The target is dTDP-4-dehydrorhamnose 3,5-epimerase from Actinomycetes.

Target sequence: MDSLTIEGAYVFTPRVHGDERGSFHEWFHQDVQQKTGHTFGLAQANCSVSSRGVLRGVHFADVPPGQAKYVTCVRGAIMDVIVDLRVGSPTFGRHEAVRLDPDNRRCLFIAEGLGHAFLALTDDTMVIYLCSEPYTPQREHGVHPLDPELGIAWPSDMEFVISAKDAASPSLAEARESGLLPGYRECLDFYARP

Starting nanobody, numbered sequentially along the chain: EVQLVESGGGLVQPGGSLRLSCAASGFRFMYSFISWVRQAPGKGLEWIGRIDYAGKTKYNPSLESLVTISRDNSKNTLYLQMNSLRAEDTATYYCARGLIRISGGSKGFDYWGQGTTVTVSS

Backbone model:
Amino acid sequence: MDSLTIEGAYVFTPRVHGDERGSFHEWFHQDVQQKTGHTFGLAQANCSVSSRGVLRGVHFADVPPGQAKYVTCVRGAIMDVIVDLRVGSPTFGRHEAVRLDPDNRRCLFIAEGLGHAFLALTDDTMVIYLCSEPYTPQREHGVHPLDPELGIAWPSDMEFVISAKDAASPSLAEARESGLLPGYRECLDFYARP
Amino acid sequence: EVQLVESGGGLVQPGGSLRLSCAASGFRFMYSFISWVRQAPGKGLEWIGRIDYAGKTKYNPSLESLVTISRDNSKNTLYLQMNSLRAEDTATYYCARGLIRISGGSKGFDYWGQGTTVTVSS
Repeated sequence: MDSLTIEGAYVFTPRVHGDERGSFHEWFHQDVQQKTGHTFGLAQANCSVSSRGVLRGVHFADVPPGQAKYVTCVRGAIMDVIVDLRVGSPTFGRHEAVRLDPDNRRCLFIAEGLGHAFLALTDDTMVIYLCSEPYTPQREHGVHPLDPELGIAWPSDMEFVISAKDAASPSLAEARESGLLPGYRECLDFYARP
Repeated sequence: EVQLVESGGGLVQPGGSLRLSCAASGFRFMYSFISWVRQAPGKGLEWIGRIDYAGKTKYNPSLESLVTISRDNSKNTLYLQMNSLRAEDTATYYCARGLIRISGGSKGFDYWGQGTTVTVSS
């Protein structure tokens, strides 16, 4: 397990076992909770298939309860981005990018209150992710993924395809001004629950 | 309503310079990729270059030394600076929005300006 510079985001590189039949790896294990220090109850598992250039995010949810995610890419490749949207965080407004693909087999843990986005780098990119809360549209929000204040350097050699909802998302400044973003203290209090 | 309006065309002598403008409205210009494209009389469309949301440019290699694209997000305006103009640069010049598609929308360039005509002649 490798920590990122944003507290609450962690990269797991599973051990791969192979023989003449193919390969096997455990991509999720319950010890993720011990290793990250975060409780993670599985409420929903999602699968997406995206064409090259599909850009999803930046998504976050109200805390409590938030929505922690555990993300892996099983076909194709993504540039996965975590954004610290927790107002009052020492890393507020920072982002980190991690490549996920079936060759590196990386998995990304993303704590409640962090923003999540990804860009599909290939056609037929398949992403599977586990969620700590079910889909709850009233508590789920976005920040525009191309906002210059975020400064995310997306590869721009492709047409981006963005949902109407994501394209209508506020800038970071607008989301902060309107009180839309989660509070860092509220996130820490939430993480401390048994 | 999305609008792109080019201006700054006209008659210029060979070797001269010209700056074209493209005024944008009806969308969040600061998140956009905008291209300049031209069409000489009786010819097909020729892509000149583009500028992305972060201000990074990419040019048609054949024109790269002659043109500069810039943007001013505070004025919602795209610029094309052209130098050392030649008779073959006579064309109608368009700005066109593309490379960001909202799901369910058209592929490629989804909105075009009406164009501004540049004539390079003695």

Every structure and binding outcome described here is computed, not measured.

## Mutant 1: Y53A

Y53A, in the binder's CDR2, ranks lower than the start, which remains the working design. Y53 rests against target L146 and hydrogen-bonds to the backbone of I152 and W154. The mutant has no reliable pose, but losing the ring and its hydroxyl is a likely cause.

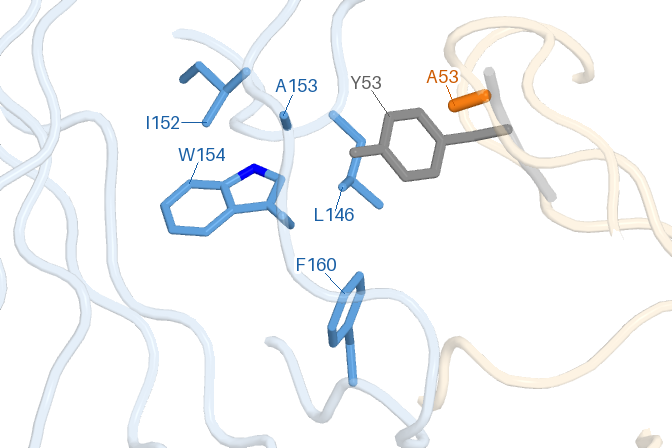
Y53A near target L146, I152 and W154, with the old side chain gray, the new one orange and target residues blue. The close-ups each come from a single predicted structure, whose polar contacts are dashed; the discussion ignores those that don't recur across predictions.

## Mutant 2: R28S, Y31R, Y53R

Combining R28S and Y31R in CDR1 with Y53R is expected to give a much weaker binder. In the working design, R28 forms a salt bridge with target E174, and Y31 lies against target H144, L146, D147 and P148. Charged arginines may be poor replacements for rings beside L146, but the mutant cannot be placed confidently and no substitution is isolated.

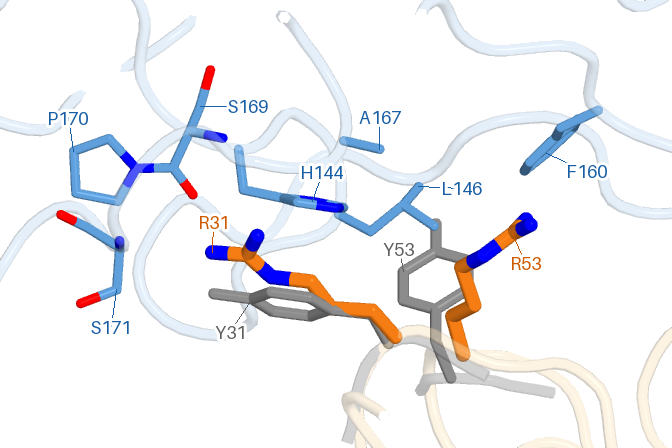
Y53R and Y31R laid onto the earlier design's pose, near target H144, L146 and F160.

## Mutant 3: Y31L, F33Y, L99Y

With Y31L, F33Y and L99Y, the binder ranks far lower. F33 in CDR1 normally contacts target S156 and F160, while L99 in CDR3 touches target E159 and pairs with the F160 backbone. Losing one ring and adding bulk at two other sites may spoil the fit, though the new pose is too uncertain to tell.

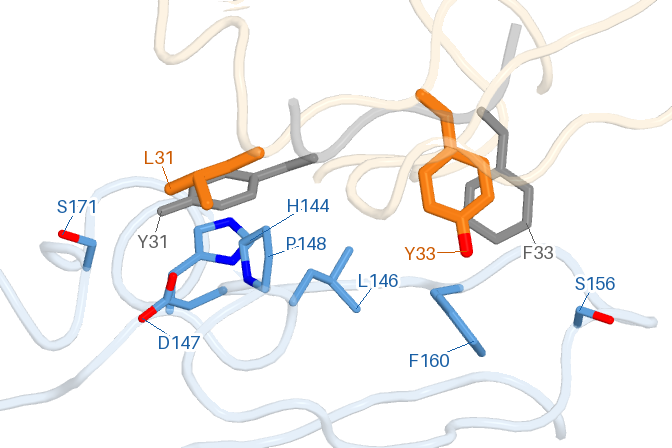
Y31L and F33Y with target L146, P148, S156 and F160.

## Mutant 4: Y53H, S103Q, G108L

Y53H with the CDR3 substitutions S103Q and G108L ranks lower. Beforehand, S103 bonds backbone to backbone with target I162, and G108 only grazes target E159. No dependable pose emerges. Histidine may not reach the hydrogen-bond partners of Y53, but either CDR3 change could also contribute.

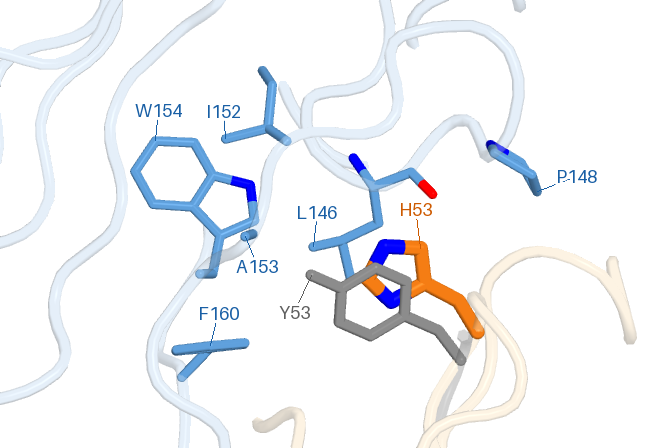
Y53H beside target L146, I152 and W154.

## Mutant 5: Y31L, R101M, S106R

A much weaker binder is expected from Y31L, R101M and S106R, so the start is still the working design. Its R101, in CDR3, lies along target E159 and V161, forms a salt bridge with E159 and pairs with the backbone of F160 and I162. Binder S106 just brushes E159. Methionine cannot keep the salt bridge, but with three changes and no trustworthy pose, the cause stays open.

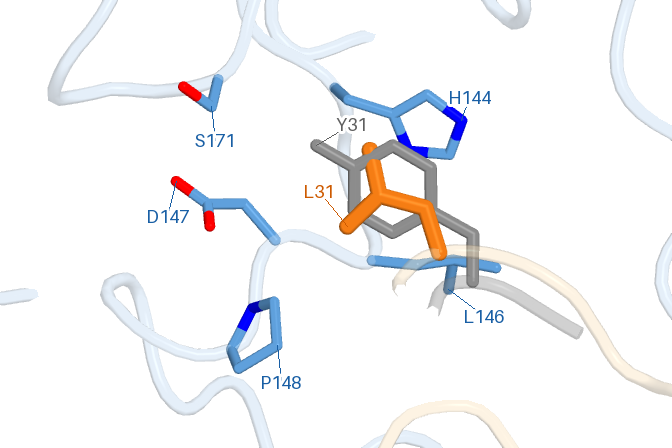
Y31L among target H144, L146, D147 and P148.

## Mutant 6: Y31F

Y31F ranks far higher and becomes the working design. Phenylalanine keeps the contacts with target H144, L146, D147 and P148 and adds S171, while binder I102 loses touch with target A167. Only a hydroxyl is removed, which suggests that this site suits an aromatic ring but has little room, or no good partner, for a polar tip.

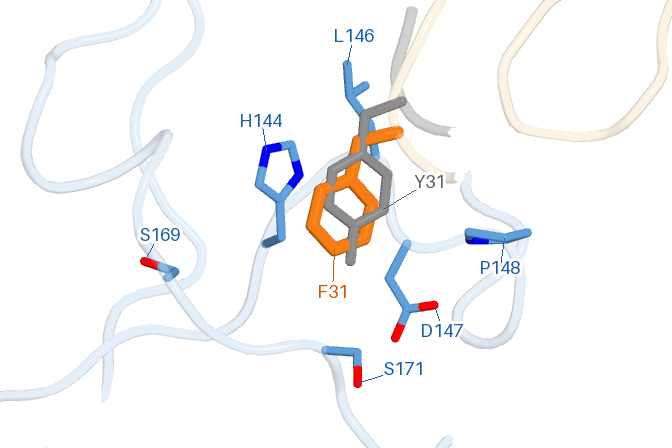
Y31F with target H144, L146, D147, P148 and S171.

## Mutant 7: K107S

The CDR3 substitution K107S is expected to make a stronger binder and is kept. Lysine hardly touches target E159 despite their opposite charges, whereas serine hydrogen-bonds to it. A short polar side chain seems better placed here than a long, flexible one.

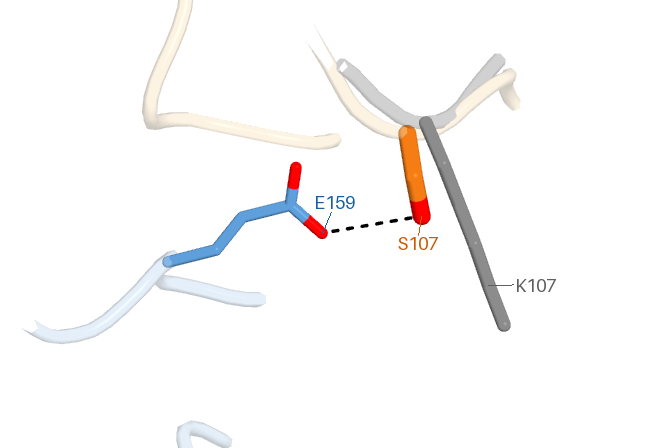
K107S next to target E159.

## Mutant 8: A54N

A54N, in CDR2, ranks higher and joins the working design. Alanine has no consistent contact, but asparagine sits against target G151 and hydrogen-bonds to the I152 backbone. Neighboring binder Y53 also gains packing against target W154, so the amide may help seat the loop.

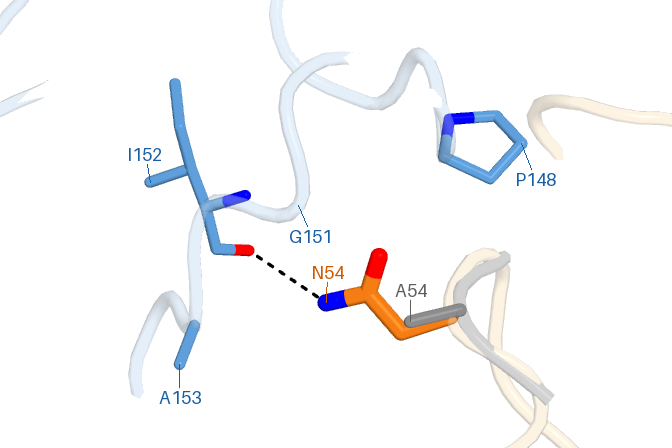
A54N beside target G151, I152 and A153.

## Mutant 9: N54K

N54K ranks lower, and asparagine stays. Lysine retains the contact with target G151 and adds A153, but loses the hydrogen bond to I152. The extra contact apparently does not offset losing that bond and bringing a charge to an uncharged stretch.

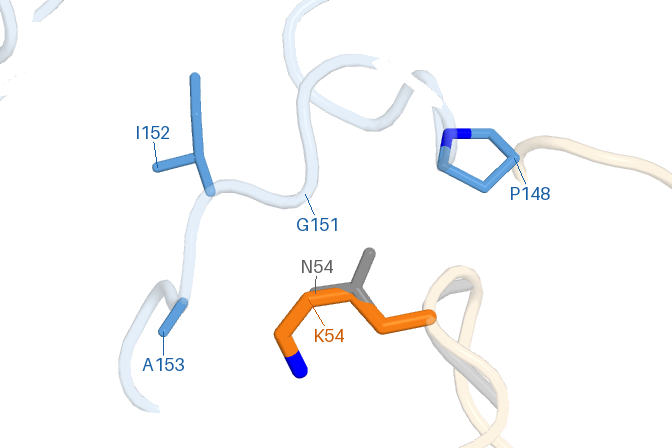
N54K near target G151, I152 and A153.

## Mutant 10: I102V

I102V, in CDR3, leaves the ranking about the same and is not adopted. Isoleucine touches target A164, while valine touches both A164 and A167. These small helical residues seem to accept either branched hydrophobic side chain.

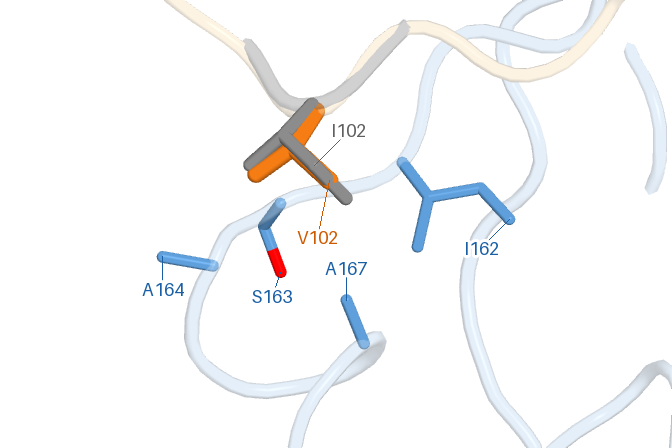
I102V facing target A164 and A167.

## Mutant 11: Y53W

The Y53W mutant is expected to be a weaker binder and is set aside. Tryptophan keeps the packing against target L146 and W154 and extends to S156 and F160. Of the two hydrogen bonds to the target backbone, however, only the one to I152 survives. Tyrosine's fit, including its bond to W154, appears to matter more than a larger ring.

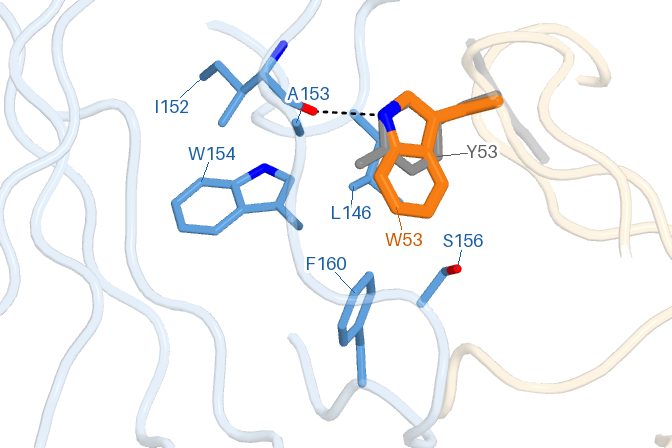
Y53W with target L146, I152, W154, S156 and F160.

## Mutant 12: S103E

S103E ranks about level with the working design, which keeps serine. Glutamate preserves the main-chain hydrogen bond with target I162 and adds contact with S163. That bond needs no particular side chain, which may explain the tolerance.

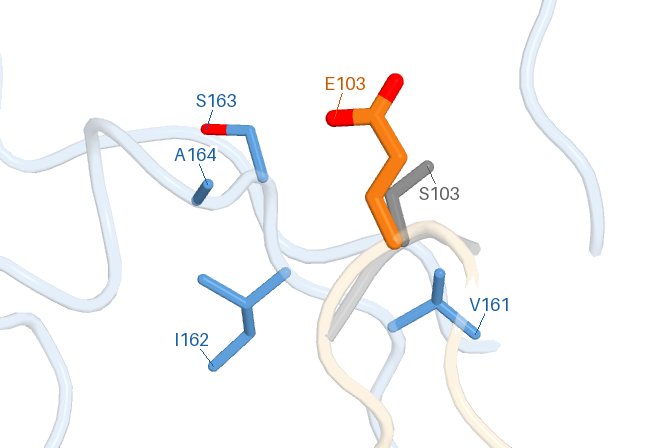
S103E alongside target I162 and S163.

## Mutant 13: F33H

F33H ranks far lower and is dropped. Phenylalanine presses against target S156 and F160, whereas histidine only skims F160. Binder N54 also loses its packing with target G151, as does binder I100 with target I162. The smaller, more polar ring probably loosens a hydrophobic contact that supports both neighboring loops.

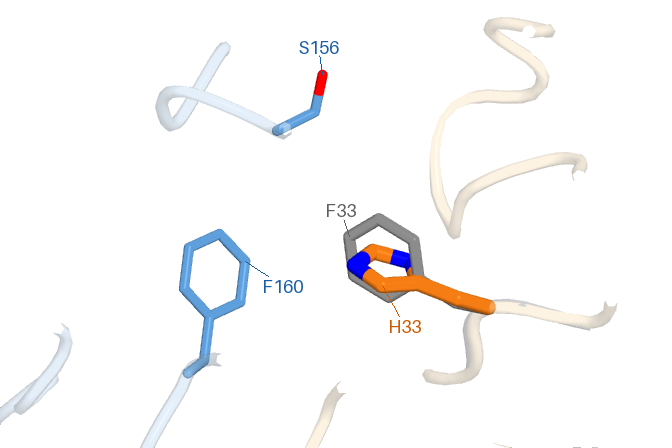
F33H opposite target S156 and F160.

## Mutant 14: I100V, I102V, S103E

Together, I100V, I102V and S103E are expected to give a stronger binder, and all three are carried forward. V100 touches target L146 and I162, as isoleucine does. V102 adds target A167, and E103 adds target S163. The last two substitutions are each neutral alone, so the gain may come from I100V or from the combination. The contacts do not settle which.

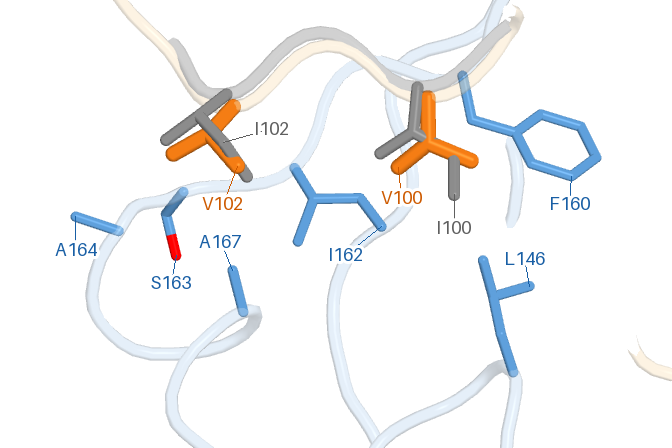
I100V and I102V with target L146, I162, A164 and A167.

## Mutant 15: G108I

With G108I the binder ranks lower, so glycine is retained. In the working design, the G108 backbone now hydrogen-bonds to target E159. Isoleucine makes only glancing contact there, and the bond from binder S107 to E159 also disappears. A branched side chain may hinder the loop shape that allows both bonds.

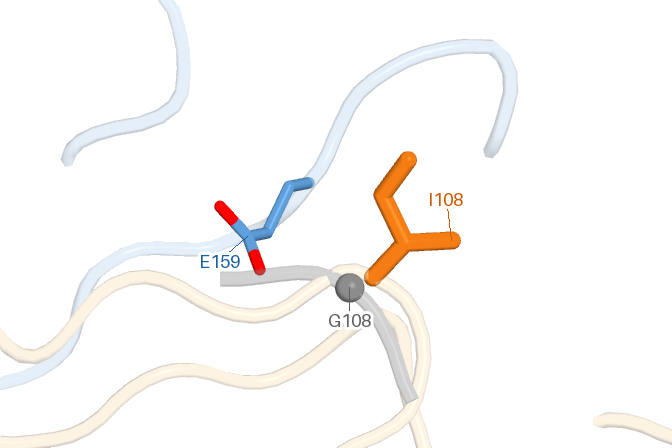
G108I near target E159.

## Mutant 16: N54M

N54M makes no appreciable difference to the ranking, and the working design stands. Methionine trades the hydrogen bond to target I152 for packing along G151, I152 and A153, while binder Y53 loses its packing against target W154. Broader nonpolar contact seems to compensate, so the hydrogen bond looks replaceable.

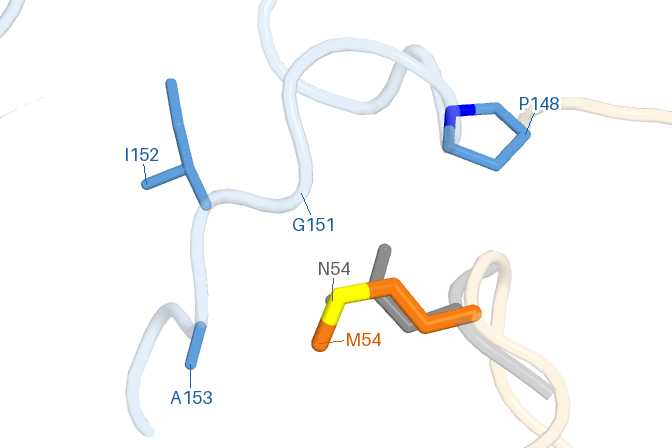
N54M along target G151, I152 and A153.

## Final design

The best design overall carries Y31F, A54N, I100V, I102V, S103E and K107S. It ranks far higher than the start, and its interface is predicted with confidence.

Final sequence: EVQLVESGGGLVQPGGSLRLSCAASGFRFMFSFISWVRQAPGKGLEWIGRIDYNGKTKYNPSLESLVTISRDNSKNTLYLQMNSLRAEDTATYYCARGLVRVEGGSSGFDYWGQGTTVTVSS

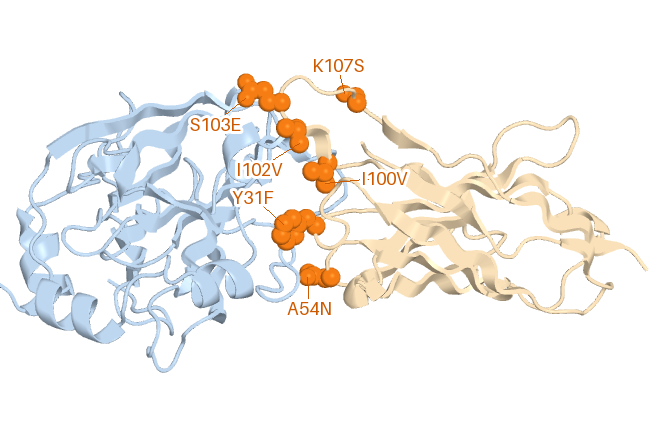
The final complex, with the target pale blue, the binder pale orange and side chains that differ from the start as orange spheres.

## What the predictions favor

The predictions favor three aromatic binder residues against the target's loops: F31 at H144 and L146 to P148, F33 at S156 and F160, and Y53 at L146 and the backbone of I152 and W154. At binder position 54, asparagine or methionine is preferred to alanine or lysine.

In CDR3, the favored design pairs the backbone of residues 99, 101 and 103 with target F160 and I162, with compact hydrophobic side chains at 100 and 102. Target E159 is held by a salt bridge from R101 and hydrogen bonds from S107 and the G108 backbone. Binder R28 pairs with target E174, although neither arginine is tested alone.

The models argue against tyrosine at binder position 31, histidine at 33, alanine or tryptophan at 53, lysine at 107 and a bulky residue at 108. They favor closely fitting rings and intact backbone pairing, while added contact alone does not reliably improve predicted binding.